# Side-chain replacements in a minibinder against a Vibrionales DUF2799 protein

The target, a DUF2799 domain-containing protein from Vibrionales: MKKISYLTVFLLLGCSSVPQTAEEYWFGQGERFGSRGHNIETDALAKMKEKVPFNEAAYLDGYNKGISEYCDPFQAFEKGIRGVRYTGQCDEQKEVVMIKAEWQRGWDAFIGYDFGYK

The starting minibinder, 82 residues long: SELDRAYAELAEALRGERDRDFQREMHVARISLVLRGTPEDVAALRRVLERYGPRMSPERAAELRRLAERLIEAVRRARAAQ

The predicted pose of the binder on its target:
């Protein structure tokens, strides 16, 4: 009885994730979208809003955290040379001038590939 | 701002630069200078330009030096205002 009870309880706990609140869900989605440089306002949210009550404050908080990580000036050149288009993802960042300049430099190498950049 | 303008002008002058080692060294030196702004960061940017200056025309070397010195001064002024 005791061995079976402990195993049953632990198996049930180990088989399920902790339930998310709408707040936790939307913060996570905001962080995911921001960290990938997606637009803050995207039609992709419509289907998600049908499944989970929208928490705008949590989404915006997560997004601001994620986009600040995405918009790292030291990584802007790498994004450009990998062919990631700059579409204004970092326009609200304090370092936007530096980010755009380095991104453009990377993009120039991407389209000009004869620079030999590796 | 003056810092933003100085950074953008130097970055524009370096667009299309084909010397990969010069590109890499200038990339690190410019960003480090803007983000940290230490005397060592200033010296590093100047050393890159001294090292690569002989590999380009005197006119281009002088222009890049002028733009780099503007950036250095803009960083100094921005940090002094904080």
């Amino acid at each position: 009885m005791k061995k079976i009870s402990y195993l049953t309880v632990f198996l049930l706990l180990g088989c399920s994730s902790v339930p998310q609140t709408a707040e936790e869900y939307w913060f996570g989605q905001g962080e995911r979208f921001g960290s990938r440089g997606h637009n803050i306002e995207t039609d992709a949210l419509a289907k998600m809003k049908e499944k989970v009550p929208f928490n705008e404050a949590a989404y915006l908080d997560g997004y601001n955290k994620g986009i600040s990580e995405y918009c790292d000036p030291f990584q802007a050149f790498e994004k450009g040379i990998r062919g990631v288009r700059y579409t204004g993802q970092c326009d609200e960042q304090k370092e936007v001038v530096m980010i755009k300049a380095e991104w453009q430099r990377g993009w120039d190498a991407f389209i000009g590939y004869d620079f030999g950049y590796k | 701002s003056e810092l933003d303008r100085a950074y953008a002008e130097l970055a524009e002058a370096l667009r299309g630069e084909r010397d990969r080692d010069f590109q890499r060294e200038m990339h690190v030196a410019r960003i480090s200078l803007v983000l940290r702004g230490t005397p060592e960061d200033v010296a590093a940017l100047r050393r890159v330009l001294e090292r690569y200056g002989p590999r380009m025309s005197p006119e281009r070397a002088a222009e890049l030096r002028r733009l780099a010195e503007r950036l250095i001064e803009a960083v100094r002024r921005a940090r002094a205002a904080q």

The target site is mostly helical. It combines nonpolar residues (P73, F74, F77, I81, V97, M98, A101, A109) with polar and charged ones (E78, E102, Q104, R105, D108), while loops contribute E95, Y113, D114 and F115. Every structure here is predicted and every binding outcome computed; nothing is measured.

In the starting binder's first helix, D4 rests on target V97, and Y7 lies against target M98 and hydrogen bonds to target E102. In the following loop, R15 and R18 form salt bridges with target D108 and D114, respectively. The binder's second helix presents H27, R30, I31, V34 and L35. Each step makes one replacement in the best binder so far, called the parent.

Step 1. Variant I31->E has lower predicted affinity than the parent. Binder I31 sits against target P73, F74, M98 and E102, whereas the variant cannot be placed reliably on the target. A likely cause is that glutamate brings a negative charge into a mostly nonpolar patch whose one charged member is also negative. I31 stays.

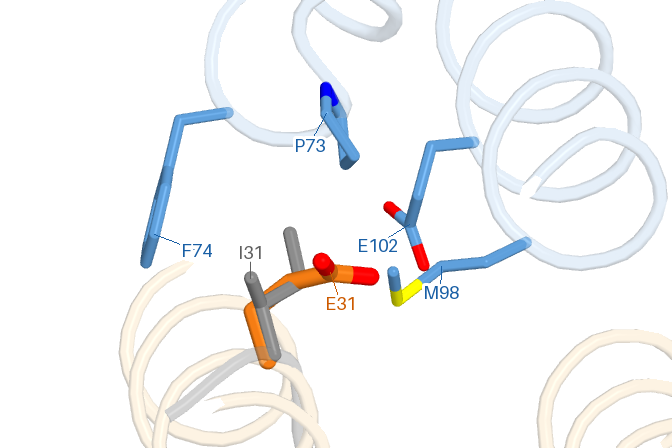
I31->E laid onto the parent's pose, with the old side chain in gray, the new one in orange, and target P73, F74, M98 and E102 in blue. The close-ups each come from a single predicted structure, whose polar contacts are dashed; the text counts only contacts that most of the models share.

Step 2. The L35->W variant is predicted to be a worse binder than the parent. One helical turn beyond I31, binder L35 contacts target F74 and M98. With tryptophan, the model finds no dependable binding arrangement. Both side chains are hydrophobic, so the trouble is probably the size or shape of the rigid indole ring. L35 is kept.

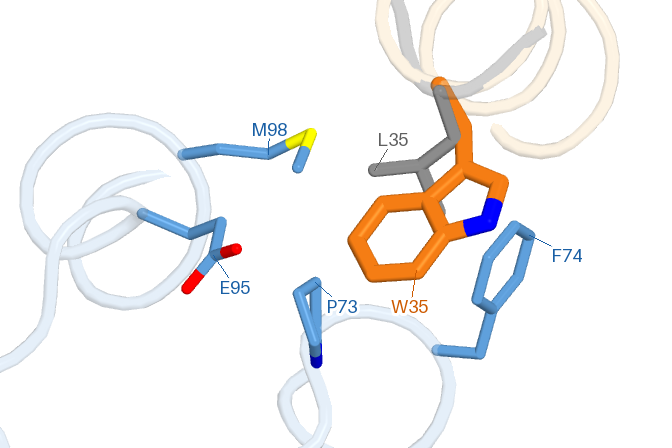
L35->W with target P73, F74, E95 and M98.

Step 3. With R30->F in place, the binder is expected to hold the target more tightly. Binder R30 forms a salt bridge with target E102, but also lies near the positive target R105. Phenylalanine makes no consistent target contact, and binder Y7 loses its hydrogen bond to target E102. Relief of charge repulsion may outweigh these lost interactions. This variant becomes the parent.

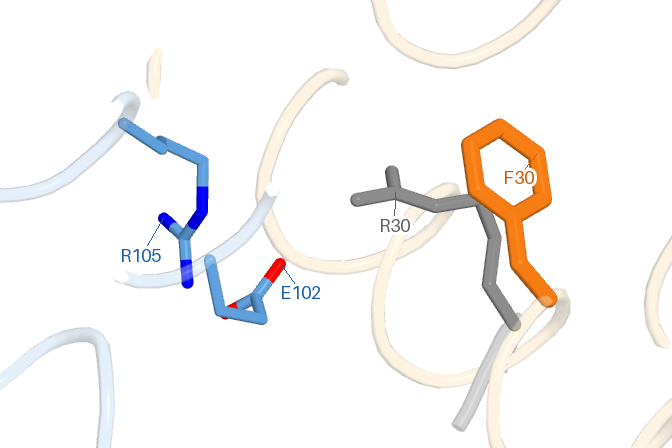
R30->F with target E102 and R105.

Step 4. For R15->K, computed affinity falls below the parent's. From the binder's loop, R15 lies against target Q104 and pairs with target D108. Lysine preserves the charge, yet the complex becomes uncertain. This suggests that the site depends on arginine's longer reach or on its flat guanidinium group, which is well shaped to meet a carboxylate.

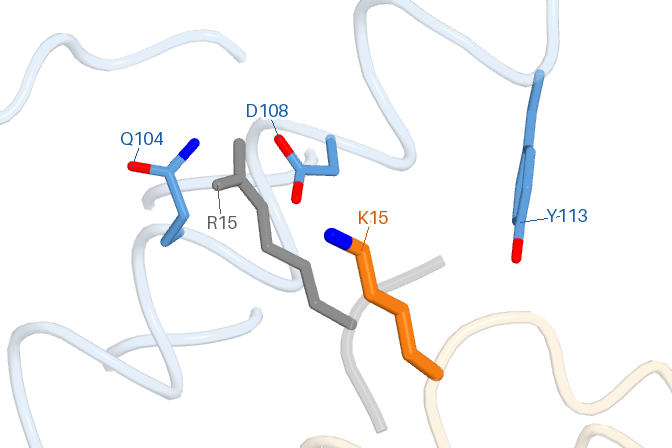
R15->K with target Q104, D108 and Y113.

Step 5. The R15->Q variant is modelled as a poorer binder than the parent. Glutamine can donate hydrogen bonds, but being neutral it cannot reproduce the salt bridge to target D108. That loss is a plausible explanation, although there is no trustworthy pose from which to read new contacts.

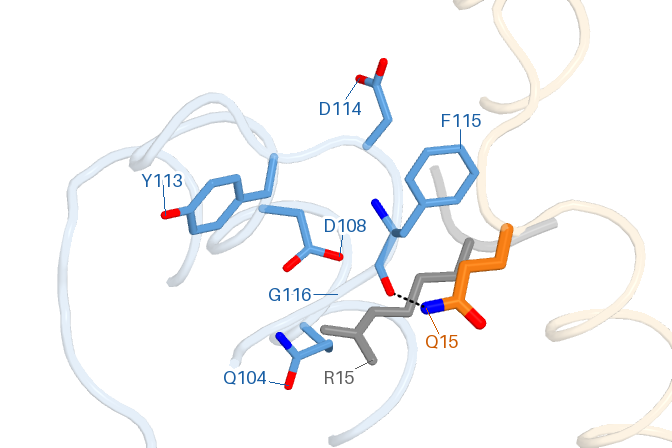
R15->Q with target Q104, D108, Y113, D114, F115 and G116.

Step 6. Once R15->H is made, predicted binding is looser. The binder again lacks a well-defined placement. Histidine is short and mostly uncharged at neutral pH, so it probably cannot lie along target Q104 and reach target D108 as arginine does. The parent keeps R15.

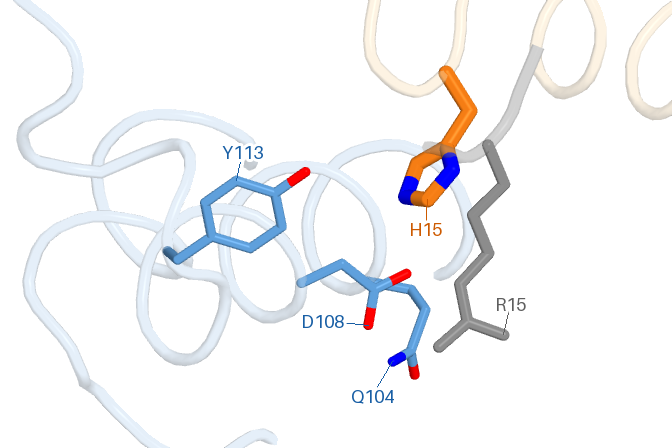
R15->H with target Q104, D108 and Y113.

Step 7. Variant H27->S has far higher predicted affinity than the parent. In the second helix, binder H27 presses against target E102 and R105 and hydrogen bonds to the former. Serine keeps that bond without the bulk. Binder Y7 regains its hydrogen bond to target E102 and settles against target A101 and E102, while binder Q23 and I31 stop packing against target R105 and E102, respectively. The smaller residue may let the helices seat more comfortably. S27 is carried forward.

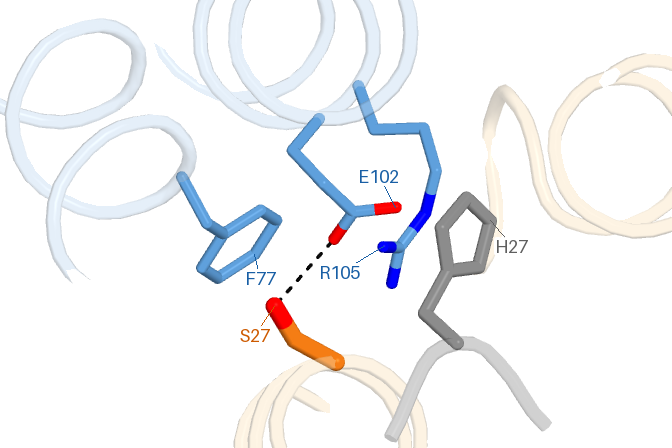
H27->S with target F77, E102 and R105.

Step 8. The R20->L variant is predicted to be about as good a binder as the parent. Early in the second helix, binder R20 rests on target A109, whereas leucine only grazes target F77 and A109. Neither the charge nor that packing appears to matter much, and the parent is unchanged.

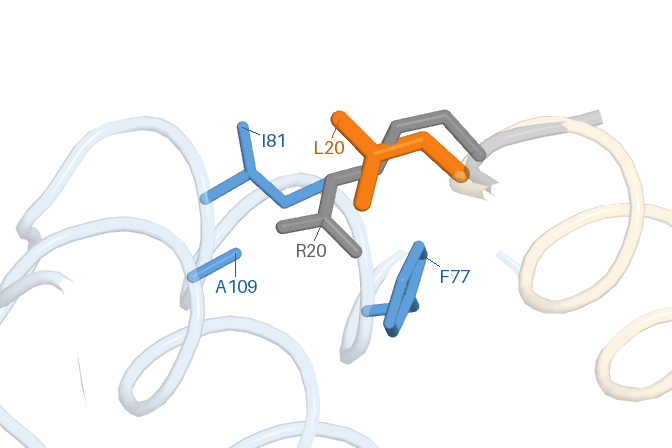
R20->L with target F77, I81 and A109.

Step 9. After F30->M, the binder is computed to grip the target more tightly. Binder F30 only brushes target E102 and R105 in this parent, and methionine makes just a glancing contact with that glutamate. The contacts do not explain the gain, though a flexible chain may be easier to accommodate than a ring. The M30 variant is the new parent.

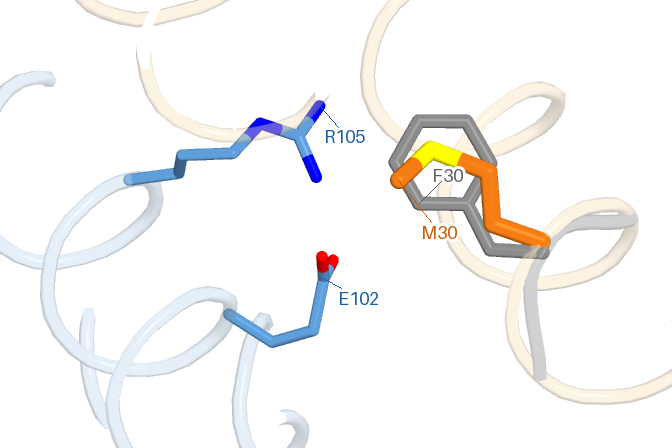
F30->M with target E102 and R105.

Step 10. For Q23->Y, predicted affinity is far lower than the parent's. Binder Q23, in the second helix, lies against target F77 and has a backbone hydrogen bond with target R105. Tyrosine keeps these and adds packing against target R105 and F115. Binder I31 also picks up target E102, while binder R18 leaves target D114. Despite the added contacts, the large ring may disturb the fit. Q23 stays.

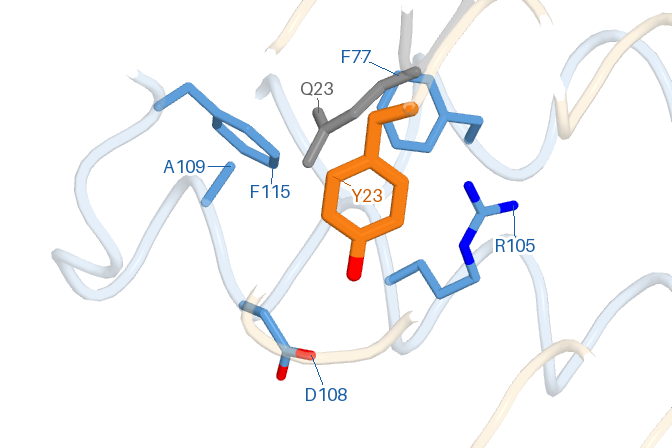
Q23->Y with target F77, R105, D108, A109 and F115.

Step 11. The S27->R variant is expected to be a much worse binder than the parent. Arginine trades serine's hydrogen bond to target E102 for packing against target F77, E102 and R105, bringing its positive charge near that of R105. Binder Q23 and R24 both lose target F77, and binder R18 loses target D114. Crowding and repulsion probably outweigh a new hydrogen bond from binder Q23 to target R105 and new packing of binder I31 on target E102. S27 is retained.

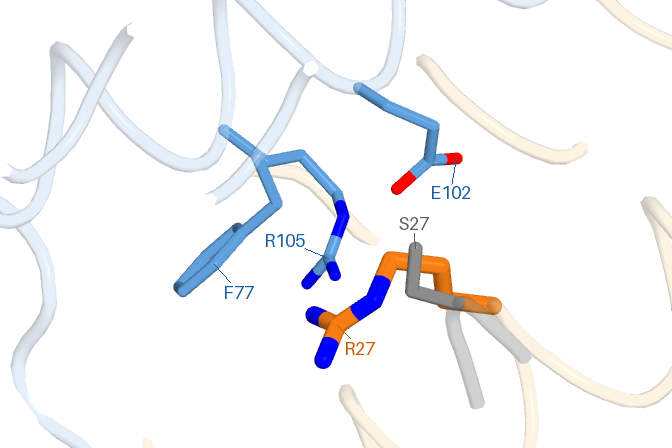
S27->R with target F77, E102 and R105.

Step 12. With E12->I, the binder is predicted to bind about as before. Neither glutamate nor isoleucine makes lasting contact with the target from this first-helix position, which likely explains why such a different side chain has so little effect. The parent stands.

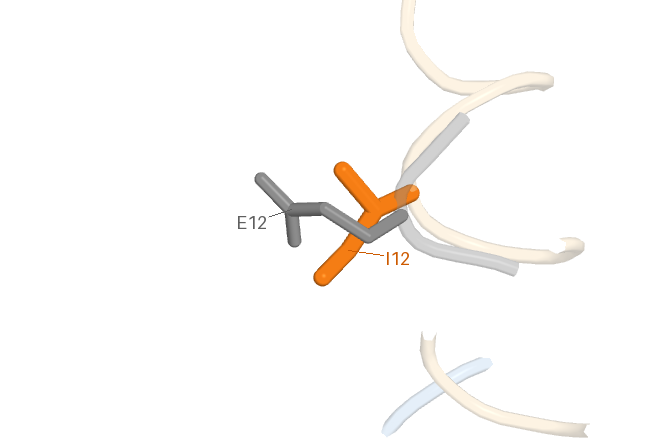
E12->I, with no target residue near enough to be drawn.

Step 13. Variant R20->A has computed affinity similar to the parent's. Binder R20 now lies against target I81, and alanine gives up that contact. Binder Q23 gains a hydrogen bond to target R105, while binder R18 comes away from target D114. These changes seem to be minor or to cancel, and the replacement is not kept.

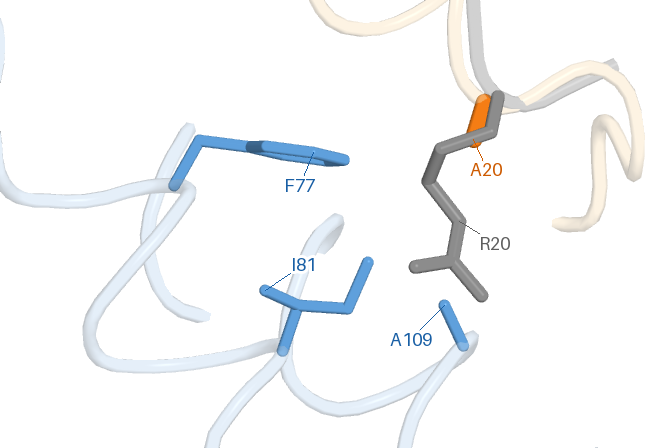
R20->A with target F77, I81 and A109.

Step 14. The R20->I variant is modelled as roughly the parent's equal in binding. Isoleucine takes over arginine's packing against target I81, and binder Q23 adds a hydrogen bond to target R105. Giving that nonpolar target residue a fully nonpolar partner brings no evident benefit, so R20 remains.

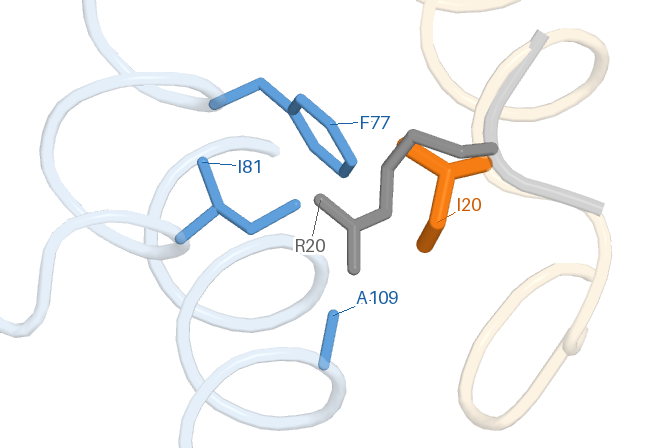
R20->I with target F77, I81 and A109.

Step 15. Once R18->P is made, expected binding stays much the same. In this parent, binder R18 rests against target D114, which proline scarcely reaches. Binder Q23 again gains a hydrogen bond to target R105. The loop apparently tolerates both the lost charge and a more constrained backbone here. The parent does not change.

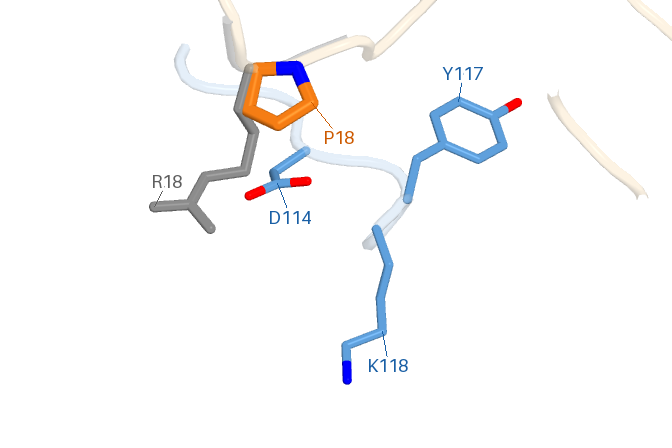
R18->P with target D114, Y117 and K118.

Step 16. For R24->S, predicted affinity is close to the parent's. From the second helix, binder R24 lies on target F77 and forms a salt bridge with target E78. Serine only skims the ring and loses the bridge, while binder I31 gains contact with target E102. A salt bridge can be worth little when water competes for both charges, which may be the case here. R24 stays.

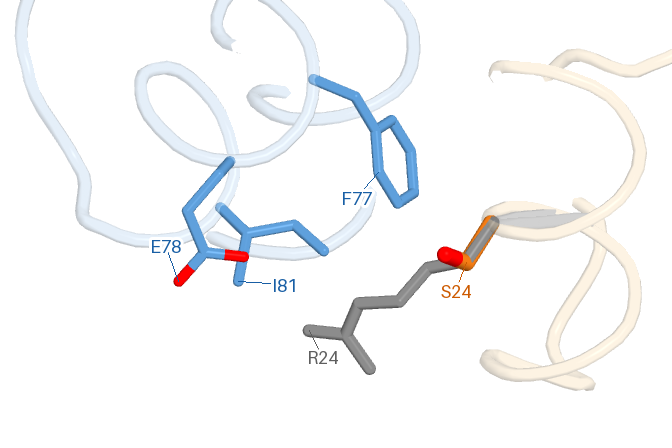
R24->S with target F77, E78 and I81.

Step 17. The R20->V variant is computed to bind about as well as the parent. Valine preserves the contact with target I81, and binder Q23 gains a hydrogen bond to target R105. With arginine, leucine, alanine, isoleucine and valine all comparable, position 20 looks permissive. The parent is retained.

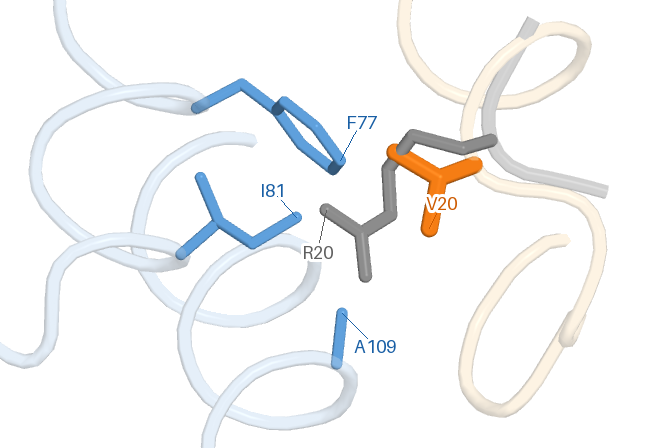
R20->V with target F77, I81 and A109.

Step 18. With Q23->V, the binder is predicted to hold the target far more loosely. Valine keeps the packing against target F77 and the backbone hydrogen bond with target R105. Binder I31 gains target E102 and binder R18 loses target D114, but each shift also occurs in a neutral step, so the contacts leave the drop unexplained. Glutamine's slender, polar side chain may suit this spot in a way that neither valine nor tyrosine does. Q23 is kept.

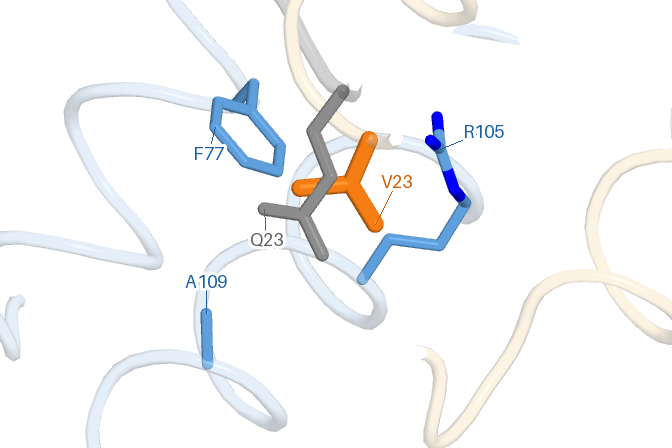
Q23->V with target F77, R105 and A109.

Step 19. Variant A11->Y has much lower predicted affinity than the parent. In the first helix, binder A11 lightly touches target A101, E102 and R105. Tyrosine presses against target A101, Q104 and R105, and binder Q23 and I31 gain packing on target R105 and E102, respectively. Binder Y7, however, loses its packing on target E102. The new ring may act as a wedge where alanine allows a close approach. A11 stays.

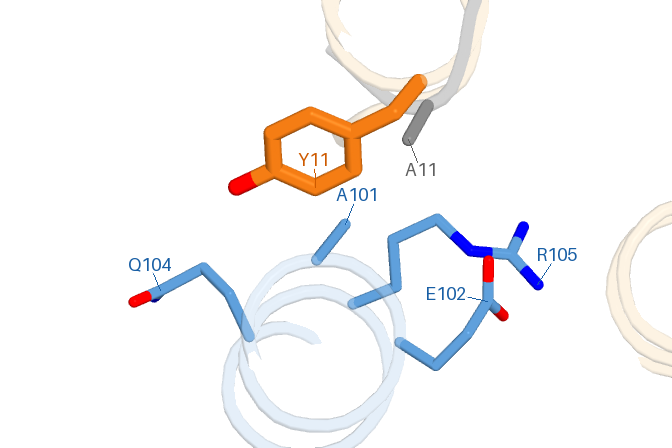
A11->Y with target A101, E102, Q104 and R105.

The best design overall comes from step 9 and carries H27->S and R30->M, the latter reached by way of phenylalanine. Its predicted binding is far better than that of the start, and its interface is modelled with confidence.

Its sequence: SELDRAYAELAEALRGERDRDFQREMSVAMISLVLRGTPEDVAALRRVLERYGPRMSPERAAELRRLAERLIEAVRRARAAQ

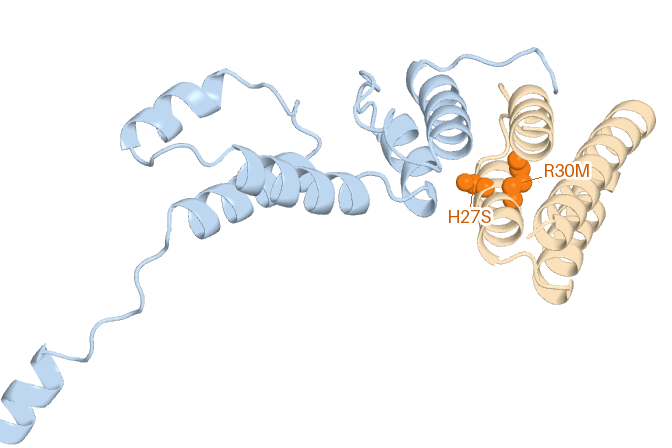
The whole final complex, with the target in pale blue, the binder in pale orange, and the side chains that differ from the start as orange spheres.

Against this target, the predictions favor a binder that covers the nonpolar patch and leaves room around target E102 and R105. Binder I31 covers target P73 and F74, while binder Y7, V34 and L35 gather on target M98, with Y7 also hydrogen bonding to target E102. Among the residues tried, the preferred binder side chains are aliphatic ones at 31 and 35, a small hydrogen-bonding serine at 27, an uncharged and flexible methionine at 30, glutamine at 23 against target F77, and alanine at 11. Position 15 calls for arginine to pair with target D108, and lysine, glutamine and histidine do not substitute for it.

Binder positions 12, 18, 20 and 24 tolerate the replacements tried, with no clear gain. The predictions argue against a negative charge at 31, arginine at 27 or 30 beside target R105, valine at 23, and large aromatic rings at 11, 23 or 35, even where a ring adds contacts.